# An antibody Fv against an archaeal core-binding domain

The surface covered by this antibody was mostly helical, with acidic side chains on one flank, aromatic ones near the middle, and basic ones beside a loop on the other flank. It belonged to our target, an archaeal core-binding (CB) domain-containing protein.

Target sequence: MAEEERKPFVEKCEAILDEFYDYLVDEKSLSERTANSHYQVIHIFNEFLARQTDVGDYSEVTKGIANTYFKQWYRRKVWGGPNIDRISITLKKFFLFLKEKKGIHNKKVLEE

Starting antibody: VH: EVQLVESGGGLVQPGGSLRLSCAASGYISRRALINWVRQAPGKGLEWVGWILVSNREPTYAADFKRRFTFSLDTSKSTAYLQMNSLRAEDTAVYYCAKQIYLGPGQPSSMDVWGQGTLVTVSS VL: DIQMTQSPSSLSASVGDRVTITCSASQDVKIGLNWYQQKPGKAPKVLIYFIKIEKSGVPSRFSGSGSGTDFTLTISSLQPEDFATYYCQQDRSTPLTFGQGTKVEIK

This is the structural model for those sequences.
Amino acid sequence: MAEEERKPFVEKCEAILDEFYDYLVDEKSLSERTANSHYQVIHIFNEFLARQTDVGDYSEVTKGIANTYFKQWYRRKVWGGPNIDRISITLKKFFLFLKEKKGIHNKKVLEE
Amino acid sequence: EVQLVESGGGLVQPGGSLRLSCAASGYISRRALINWVRQAPGKGLEWVGWILVSNREPTYAADFKRRFTFSLDTSKSTAYLQMNSLRAEDTAVYYCAKQIYLGPGQPSSMDVWGQGTLVTVSS
Amino acid sequence: DIQMTQSPSSLSASVGDRVTITCSASQDVKIGLNWYQQKPGKAPKVLIYFIKIEKSGVPSRFSGSGSGTDFTLTISSLQPEDFATYYCQQDRSTPLTFGQGTKVEIK
């Protein structure tokens, strides 16, 4: 039951992430290399949301989830992965994209 | 998640040809790599290669490059493995598996697998 | 090409046991190390990717560790449903390569 309820969110996340990549390259003129780096972080973030939280929409992501719990989990789990400073940059870009292109507002995550 | 279903396996004589299908249901990202992985009876997993959905660019493991060809029909959401000049050692269950391409030199994982289709190459 | 070597090839264990499977790569694979579980008659499924990240739905008793060339999959308390063959796989460079597998059997 919990996995079936998560299935639509997981599929939605993959589609949104494809749009985010296109936004970074086509609208923000980032290199493919830089856009791939952001894509990778959000790919991992979506797995974190699906496994470690009850989030069903990005508007439900709290500041604690994004800025504290995800970074703590990432440091423990993705040892040798992208730098933690890059995570904050990526999350900010992603939530701005959600606001600008998807109408998904999460002012709390964007603060600070 | 998506679902993948392989089909087209069967019995074929040495030297013969066979085309396997990998039909996808659900949403397939343009960044998907469709892998082919085989498993001989009682043996481990062997990577055959992959094809990137966005540009249809294949990469083959060296042992298969001359005899196997990957292709896509995006209108049918289906990937194909064309096998030619089949040998007894090609007898295996063939799986297709999806992973997300994360960029050059960036690893990922095969997160959706089909059930497999059996190919038997025998006189 | 990067060769992956698993140990042991097989093991027998009782429910509740701690099980450890090791995997050695012939070259540094960075974070490109995955673990798959395959039950008899079924397709493989990814358990752990990037050395330590458990996929959604994977029980917390599964954990991964290691770095560079030496990696470990641990099952902290073996359950009846964990009888399967486990494969490590490097995704650092093509061709993608798997370890030979470790069959875990229950007594």
């Amino acid at each position: 039951m919990a996995e079936e309820e998560r299935k639509p969110f997981v599929e939605k996340c993959e589609a949104i992430l494809d749009e985010f990549y296109d936004y970074l390259v086509d609208e923000k003129s980032l290199s493919e290399r830089t856009a791939n780096s952001h894509y990778q972080v959000i790919h991992i973030f979506n797995e974190f949301l699906a496994r470690q939280t009850d989030v069903g929409d990005y508007s439900e992501v709290t500041k604690g989830i994004a800025n504290t719990y995800f970074k703590q989990w990432y440091r423990r789990k993705v040892w040798g992965g992208p730098n933690i400073d890059r995570i904050s940059i990526t999350l900010k870009k992603f939530f701005l994209f959600l606001k600008e292109k998807k109408g998904i507002h999460n002012k709390k995550v964007l603060e600070e | 998640e998506v679902q993948l279903v392989e089909s087209g396996g069967g019995l074929v004589q040495p030297g013969g040809s066979l085309r396997l299908s990998c039909a996808a249901s659900g949403y397939i990202s343009r960044r998907a790599l469709i892998n082919w992985v085989r498993q001989a009876p009682g043996k481990g997993l062997e990577w055959v290669g992959w094809i990137l959905v966005s540009n249809r660019e294949p990469t083959y493991a060296a042992d298969f490059k001359r005899r196997f060809t990957f292709s896509l029909d995006t209108s049918k959401s289906t990937a194909y493995l064309q096998m030619n000049s089949l040998r007894a050692e090609d007898t295996a269950v063939y799986y297709c598996a999806k992973q997300i391409y994360l960029g050059p030199g960036q690893p990922s994982s095969m997160d959706v697998w089909g059930q497999g289709t059996l190919v038997t190459v025998s006189s | 090409d990067i060769q992956m070597t698993q140990s042991p090839s097989s093991l027998s264990a009782s429910v509740g046991d701690r099980v450890t499977i090791t995997c050695s790569a012939s070259q540094d694979v960075k974070i490109g190390l995955n673990w798959y579980q395959q039950k008899p008659g079924k397709a493989p499924k990814v358990l752990i990717y990037f050395i330590k990240i458990e996929k959604s739905g994977v029980p917390s008793r599964f954990s991964g560790s290691g770095s560079g060339t030496d990696f470990t999959l641990t099952i902290s308390s073996l359950q009846p449903e964990d009888f399967a063959t486990y494969y490590c796989q490097q995704d650092r460079s093509t061709p993608l390569t798997f370890g030979q597998g470790t069959k875990v059997e229950i007594k």

Every structure and effect reported here came from computer prediction rather than measurement. Numbering runs sequentially along each chain. Antibody residues carry VH or VL, and the others are the target's. Each step was built on the best design so far, called the reference.

## 1. VH L102F

We began in CDR-H3, where VH L102 rested against the target's Y39, Q40 and H43. With phenylalanine, predicted binding was stronger, and this became the reference. The ring kept the same neighbors, and its flat face probably suited that partly aromatic patch.

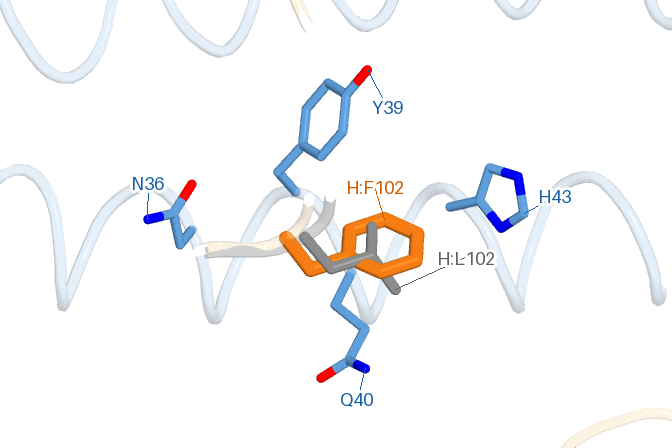
VH L102F near N36, Y39, Q40 and H43, with the old side chain gray, the new one orange and target residues blue. Only one of the repeated predictions is pictured each time, with dashes for its possible hydrogen bonds; the text follows the consensus of the predictions, so the two can differ.

## 2. VH R31N

In CDR-H1, VH R31 lay against Y21 and Y39 and hydrogen-bonded to N36. Asparagine in its place greatly reduced predicted binding. It still touched the tyrosines but lost the bond to N36, which likely required arginine's reach.

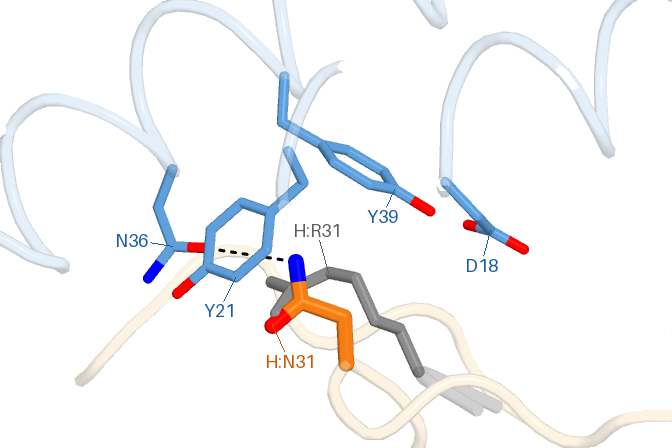
VH R31N with the target's D18, Y21, N36 and Y39.

## 3. VH F102W

Next, tryptophan replaced VH F102, the ring against Y39, Q40 and H43. Predicted binding was much weaker. Contact with Y39 disappeared, suggesting that the larger ring could not settle into the same space.

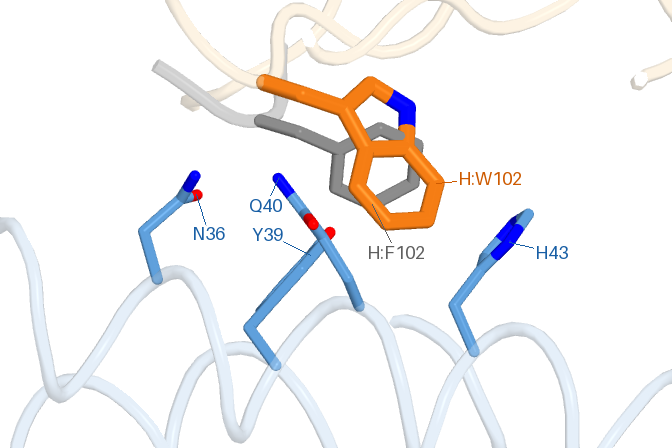
VH F102W with the target's N36, Y39, Q40 and H43.

## 4. VH S29V

VH S29, hydrogen-bonded to D18, became valine. This was expected to hurt binding. Valine touched E14 and D18, but without a hydroxyl it probably crowded those acidic groups while offering no hydrogen bond in return.

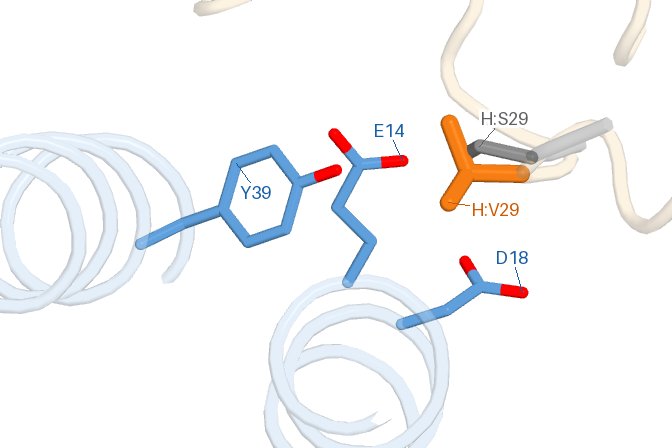
VH S29V with the target's E14, D18 and Y39.

## 5. VH S109G, VL K30R and VL D91T

None of these three loop residues had a steady contact with the target. Substituted together, they improved predicted binding, and all were carried forward. The new residues stayed off the target too, but VH I100 and VL Y49 gained contact with H43, and VL I53 traded K77 for I44. The loops may have settled differently, though no single substitution could be credited.

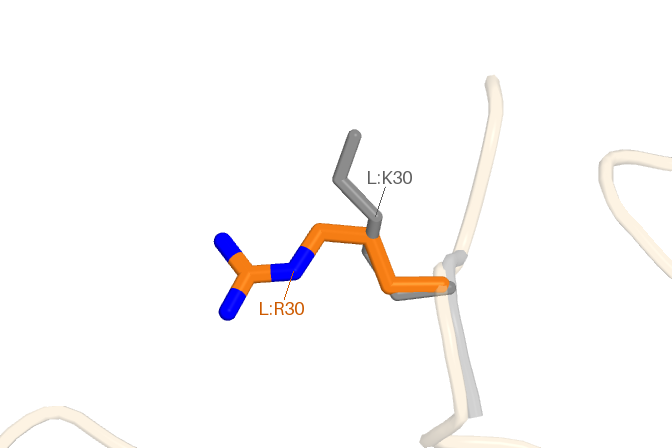
VL K30R, with no target residue close enough to draw.

## 6. VH Q106S

Serine replaced VH Q106, a CDR-H3 residue with no lasting target contact. Predicted binding strengthened, giving a new reference. Serine made no steady contact either, so the contacts left the gain unexplained.

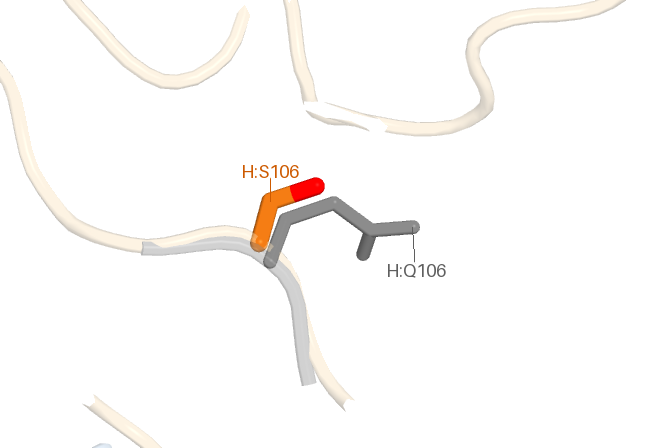
VH Q106S, with no target residue close enough to draw.

## 7. VL K55Y

In CDR-L2, VL K55 lay along E47 and formed a salt bridge with it, while its backbone bonded to R51. Tyrosine left predicted binding essentially unchanged, and the reference kept lysine. The ring preserved the packing and the backbone bond, so the salt bridge appeared dispensable.

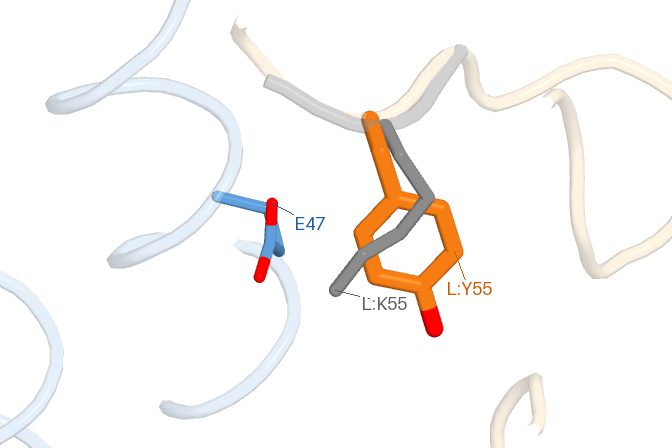
VL K55Y beside the target's E47.

## 8. VL S93D

VL S93, in CDR-L3, had no steady partner on the target. Aspartate there made no appreciable difference to predicted binding and was not kept. It found no partner either, which probably explained the tolerance.

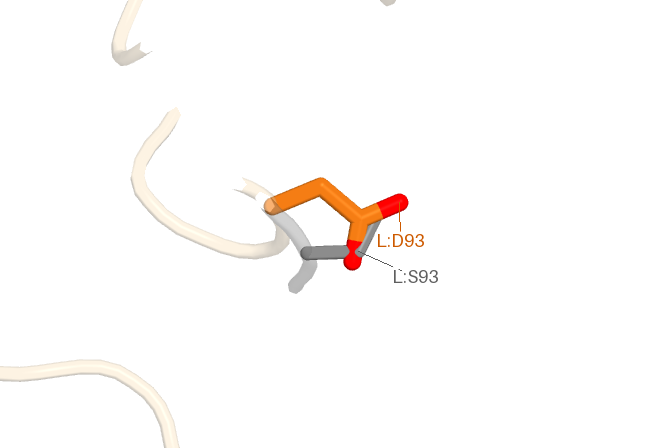
VL S93D, with no target residue close enough to draw.

## 9. VL K55S

We returned to VL K55, with its side chain on E47 and its backbone bonded to R51, and tried serine. Predicted binding fell sharply. The backbone bond survived, but this residue's contact with E47 vanished, as did the salt bridge from VL E54 to R51. Since tyrosine had been tolerated, the position seemed to need enough bulk to cover E47.

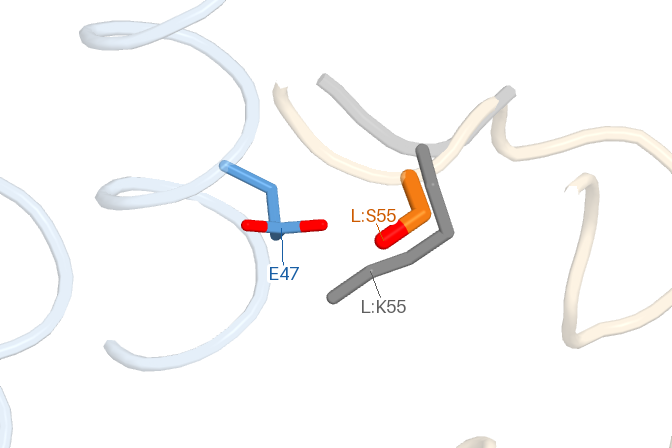
VL K55S beside the target's E47.

## 10. VH Y27H, VH S29G and VL Y49R

VH Y27 touched E14 and A15, and both it and VH S29 hydrogen-bonded to D18. The framework residue VL Y49 touched H43 and E47, bonding to the latter. The three substitutions together were expected to hurt binding badly.

Histidine kept its predecessor's contacts, glycine only grazed D18, and arginine formed a salt bridge with E47 but left H43. VH K98 also lost its salt bridge to E14. Any of these changes could have contributed.

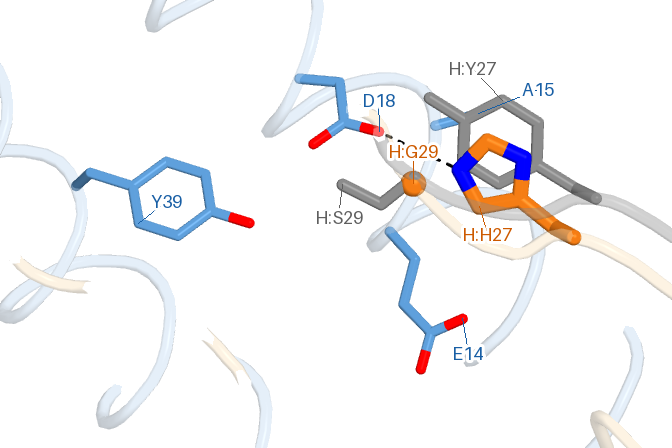
VH Y27H and VH S29G with the target's E14, A15, D18 and Y39.

## 11. VH G109T, VL R30K and VL I31Y

Of these residues, only VL I31 steadily touched the target, at G80 in the loop. The combination weakened predicted binding. The new tyrosine hydrogen-bonded to Q40 and reached G80 and G81, while the other two stayed clear. However, VH I100 and VL Y49 lost H43, and VL Y49 lost its bond to E47. Those losses may have outweighed the gains, but the responsible substitution was not isolated.

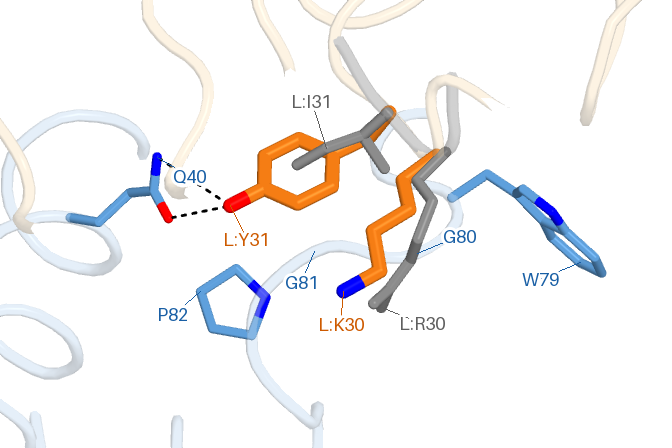
VL I31Y and VL R30K with the target's Q40, W79, G80 and G81.

## 12. VL E54K

VL E54 formed salt bridges with R51 and K77. Reversing its charge made predicted binding far weaker. Lysine still touched R51 but now sat close to both positive groups, so repulsion had most likely replaced attraction.

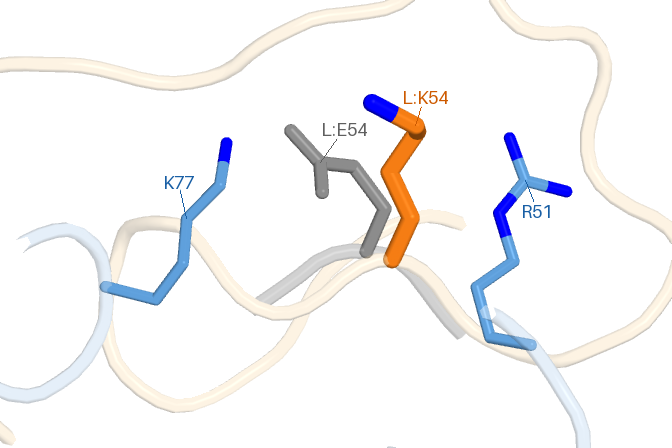
VL E54K with the target's R51 and K77.

## 13. VL K52E, VL I53K and VL K55Y

Here VL K52 touched K77 and shared a backbone hydrogen bond with it, VL I53 nestled among I44, W73 and V78, and VL K55 engaged E47 and R51. Changing all three greatly reduced predicted binding. The model could not place the antibody reliably, so there were no new contacts to interpret. VL K55Y alone had been neutral, casting suspicion on the others; a charge in the hydrophobic patch was one plausible cause.

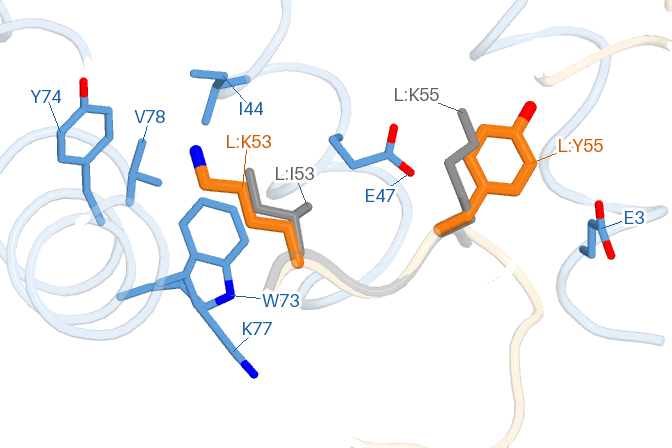
VL I53K and VL K55Y, laid onto the reference pose, near the target's I44, E47, W73, K77 and V78.

## 14. VH F102L

This step restored leucine at VH F102, which touched Y39, Q40 and H43. Predicted binding was reduced. Leucine reached the same residues, so, as in step 1, the difference probably lay in how closely the side chain fitted.

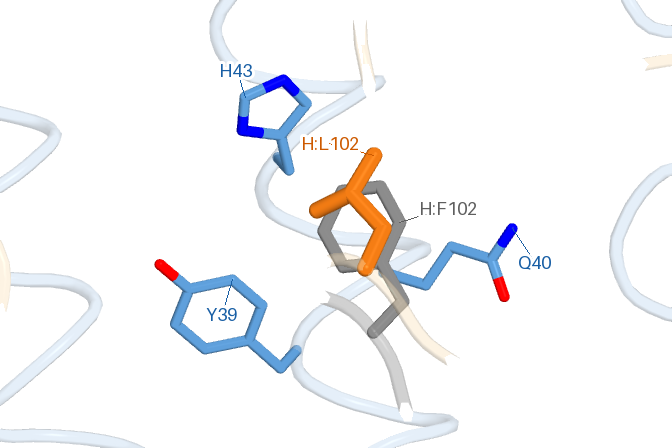
VH F102L with the target's Y39, Q40 and H43.

## 15. VH S29D

Aspartate replaced VH S29, the hydrogen-bond partner of D18. The result was much weaker predicted binding. No trustworthy placement emerged, but repulsion from D18 and nearby E14 was a likely reason. Together with valine, this pointed to a need for a small, neutral hydrogen-bond donor.

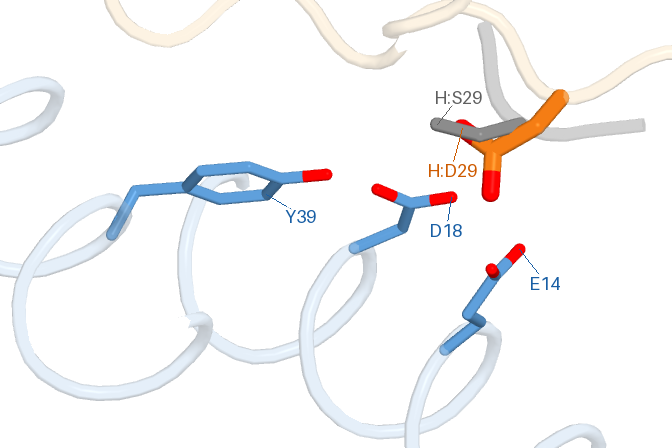
VH S29D, laid onto the reference pose, with the target's E14, D18 and Y39.

## 16. VH R30H

VH R30 formed a salt bridge with D22. With histidine, predicted binding stayed about level, and arginine was retained. Histidine hydrogen-bonded to D22 and leaned against D18, which may have compensated for the salt bridge.

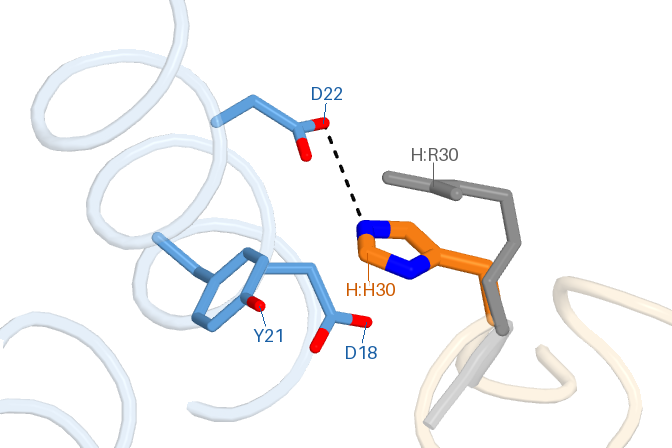
VH R30H with the target's D18, Y21 and D22.

## What the target wanted

The best design was the reference from step 6, carrying VH L102F, Q106S and S109G with VL K30R and D91T. Its predicted binding was far stronger than at the start, and its interface was modelled with confidence.

Final antibody: VH: EVQLVESGGGLVQPGGSLRLSCAASGYISRRALINWVRQAPGKGLEWVGWILVSNREPTYAADFKRRFTFSLDTSKSTAYLQMNSLRAEDTAVYYCAKQIYFGPGSPSGMDVWGQGTLVTVSS VL: DIQMTQSPSSLSASVGDRVTITCSASQDVRIGLNWYQQKPGKAPKVLIYFIKIEKSGVPSRFSGSGSGTDFTLTISSLQPEDFATYYCQQTRSTPLTFGQGTKVEIK

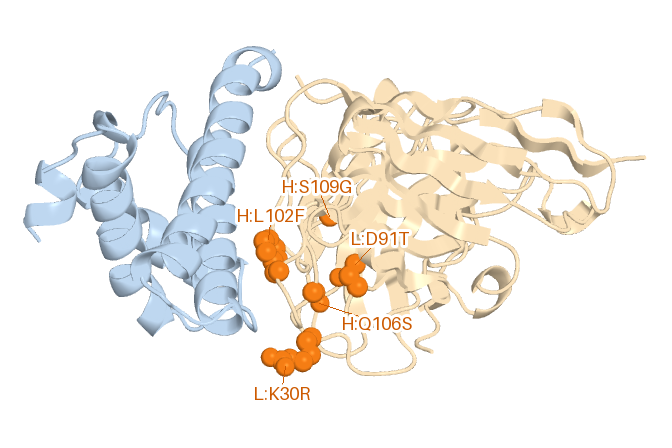
The whole final complex, with the target pale blue, the antibody pale orange and side chains that differ from the start as orange spheres.

On the acidic flank, the predictions favored serine at VH 29 for D18, arginine or histidine at VH 30 for D22, and a long arginine at VH 31 reaching N36. In the middle, they preferred phenylalanine at VH 102, against Y39, Q40 and H43, to either leucine or tryptophan.

Across CDR-L2, they favored glutamate at VL 54 facing R51 and K77, and a substantial side chain, lysine or tyrosine, at VL 55 covering E47. Tyrosine at VL 49 and a hydrophobic VL 53 also looked worth keeping, although neither was tested alone.

They argued against valine or a negative charge beside D18, a positive charge between R51 and K77, and short side chains at VH 31 or VL 55. They also rewarded some changes to loop residues that made no steady contact with the target.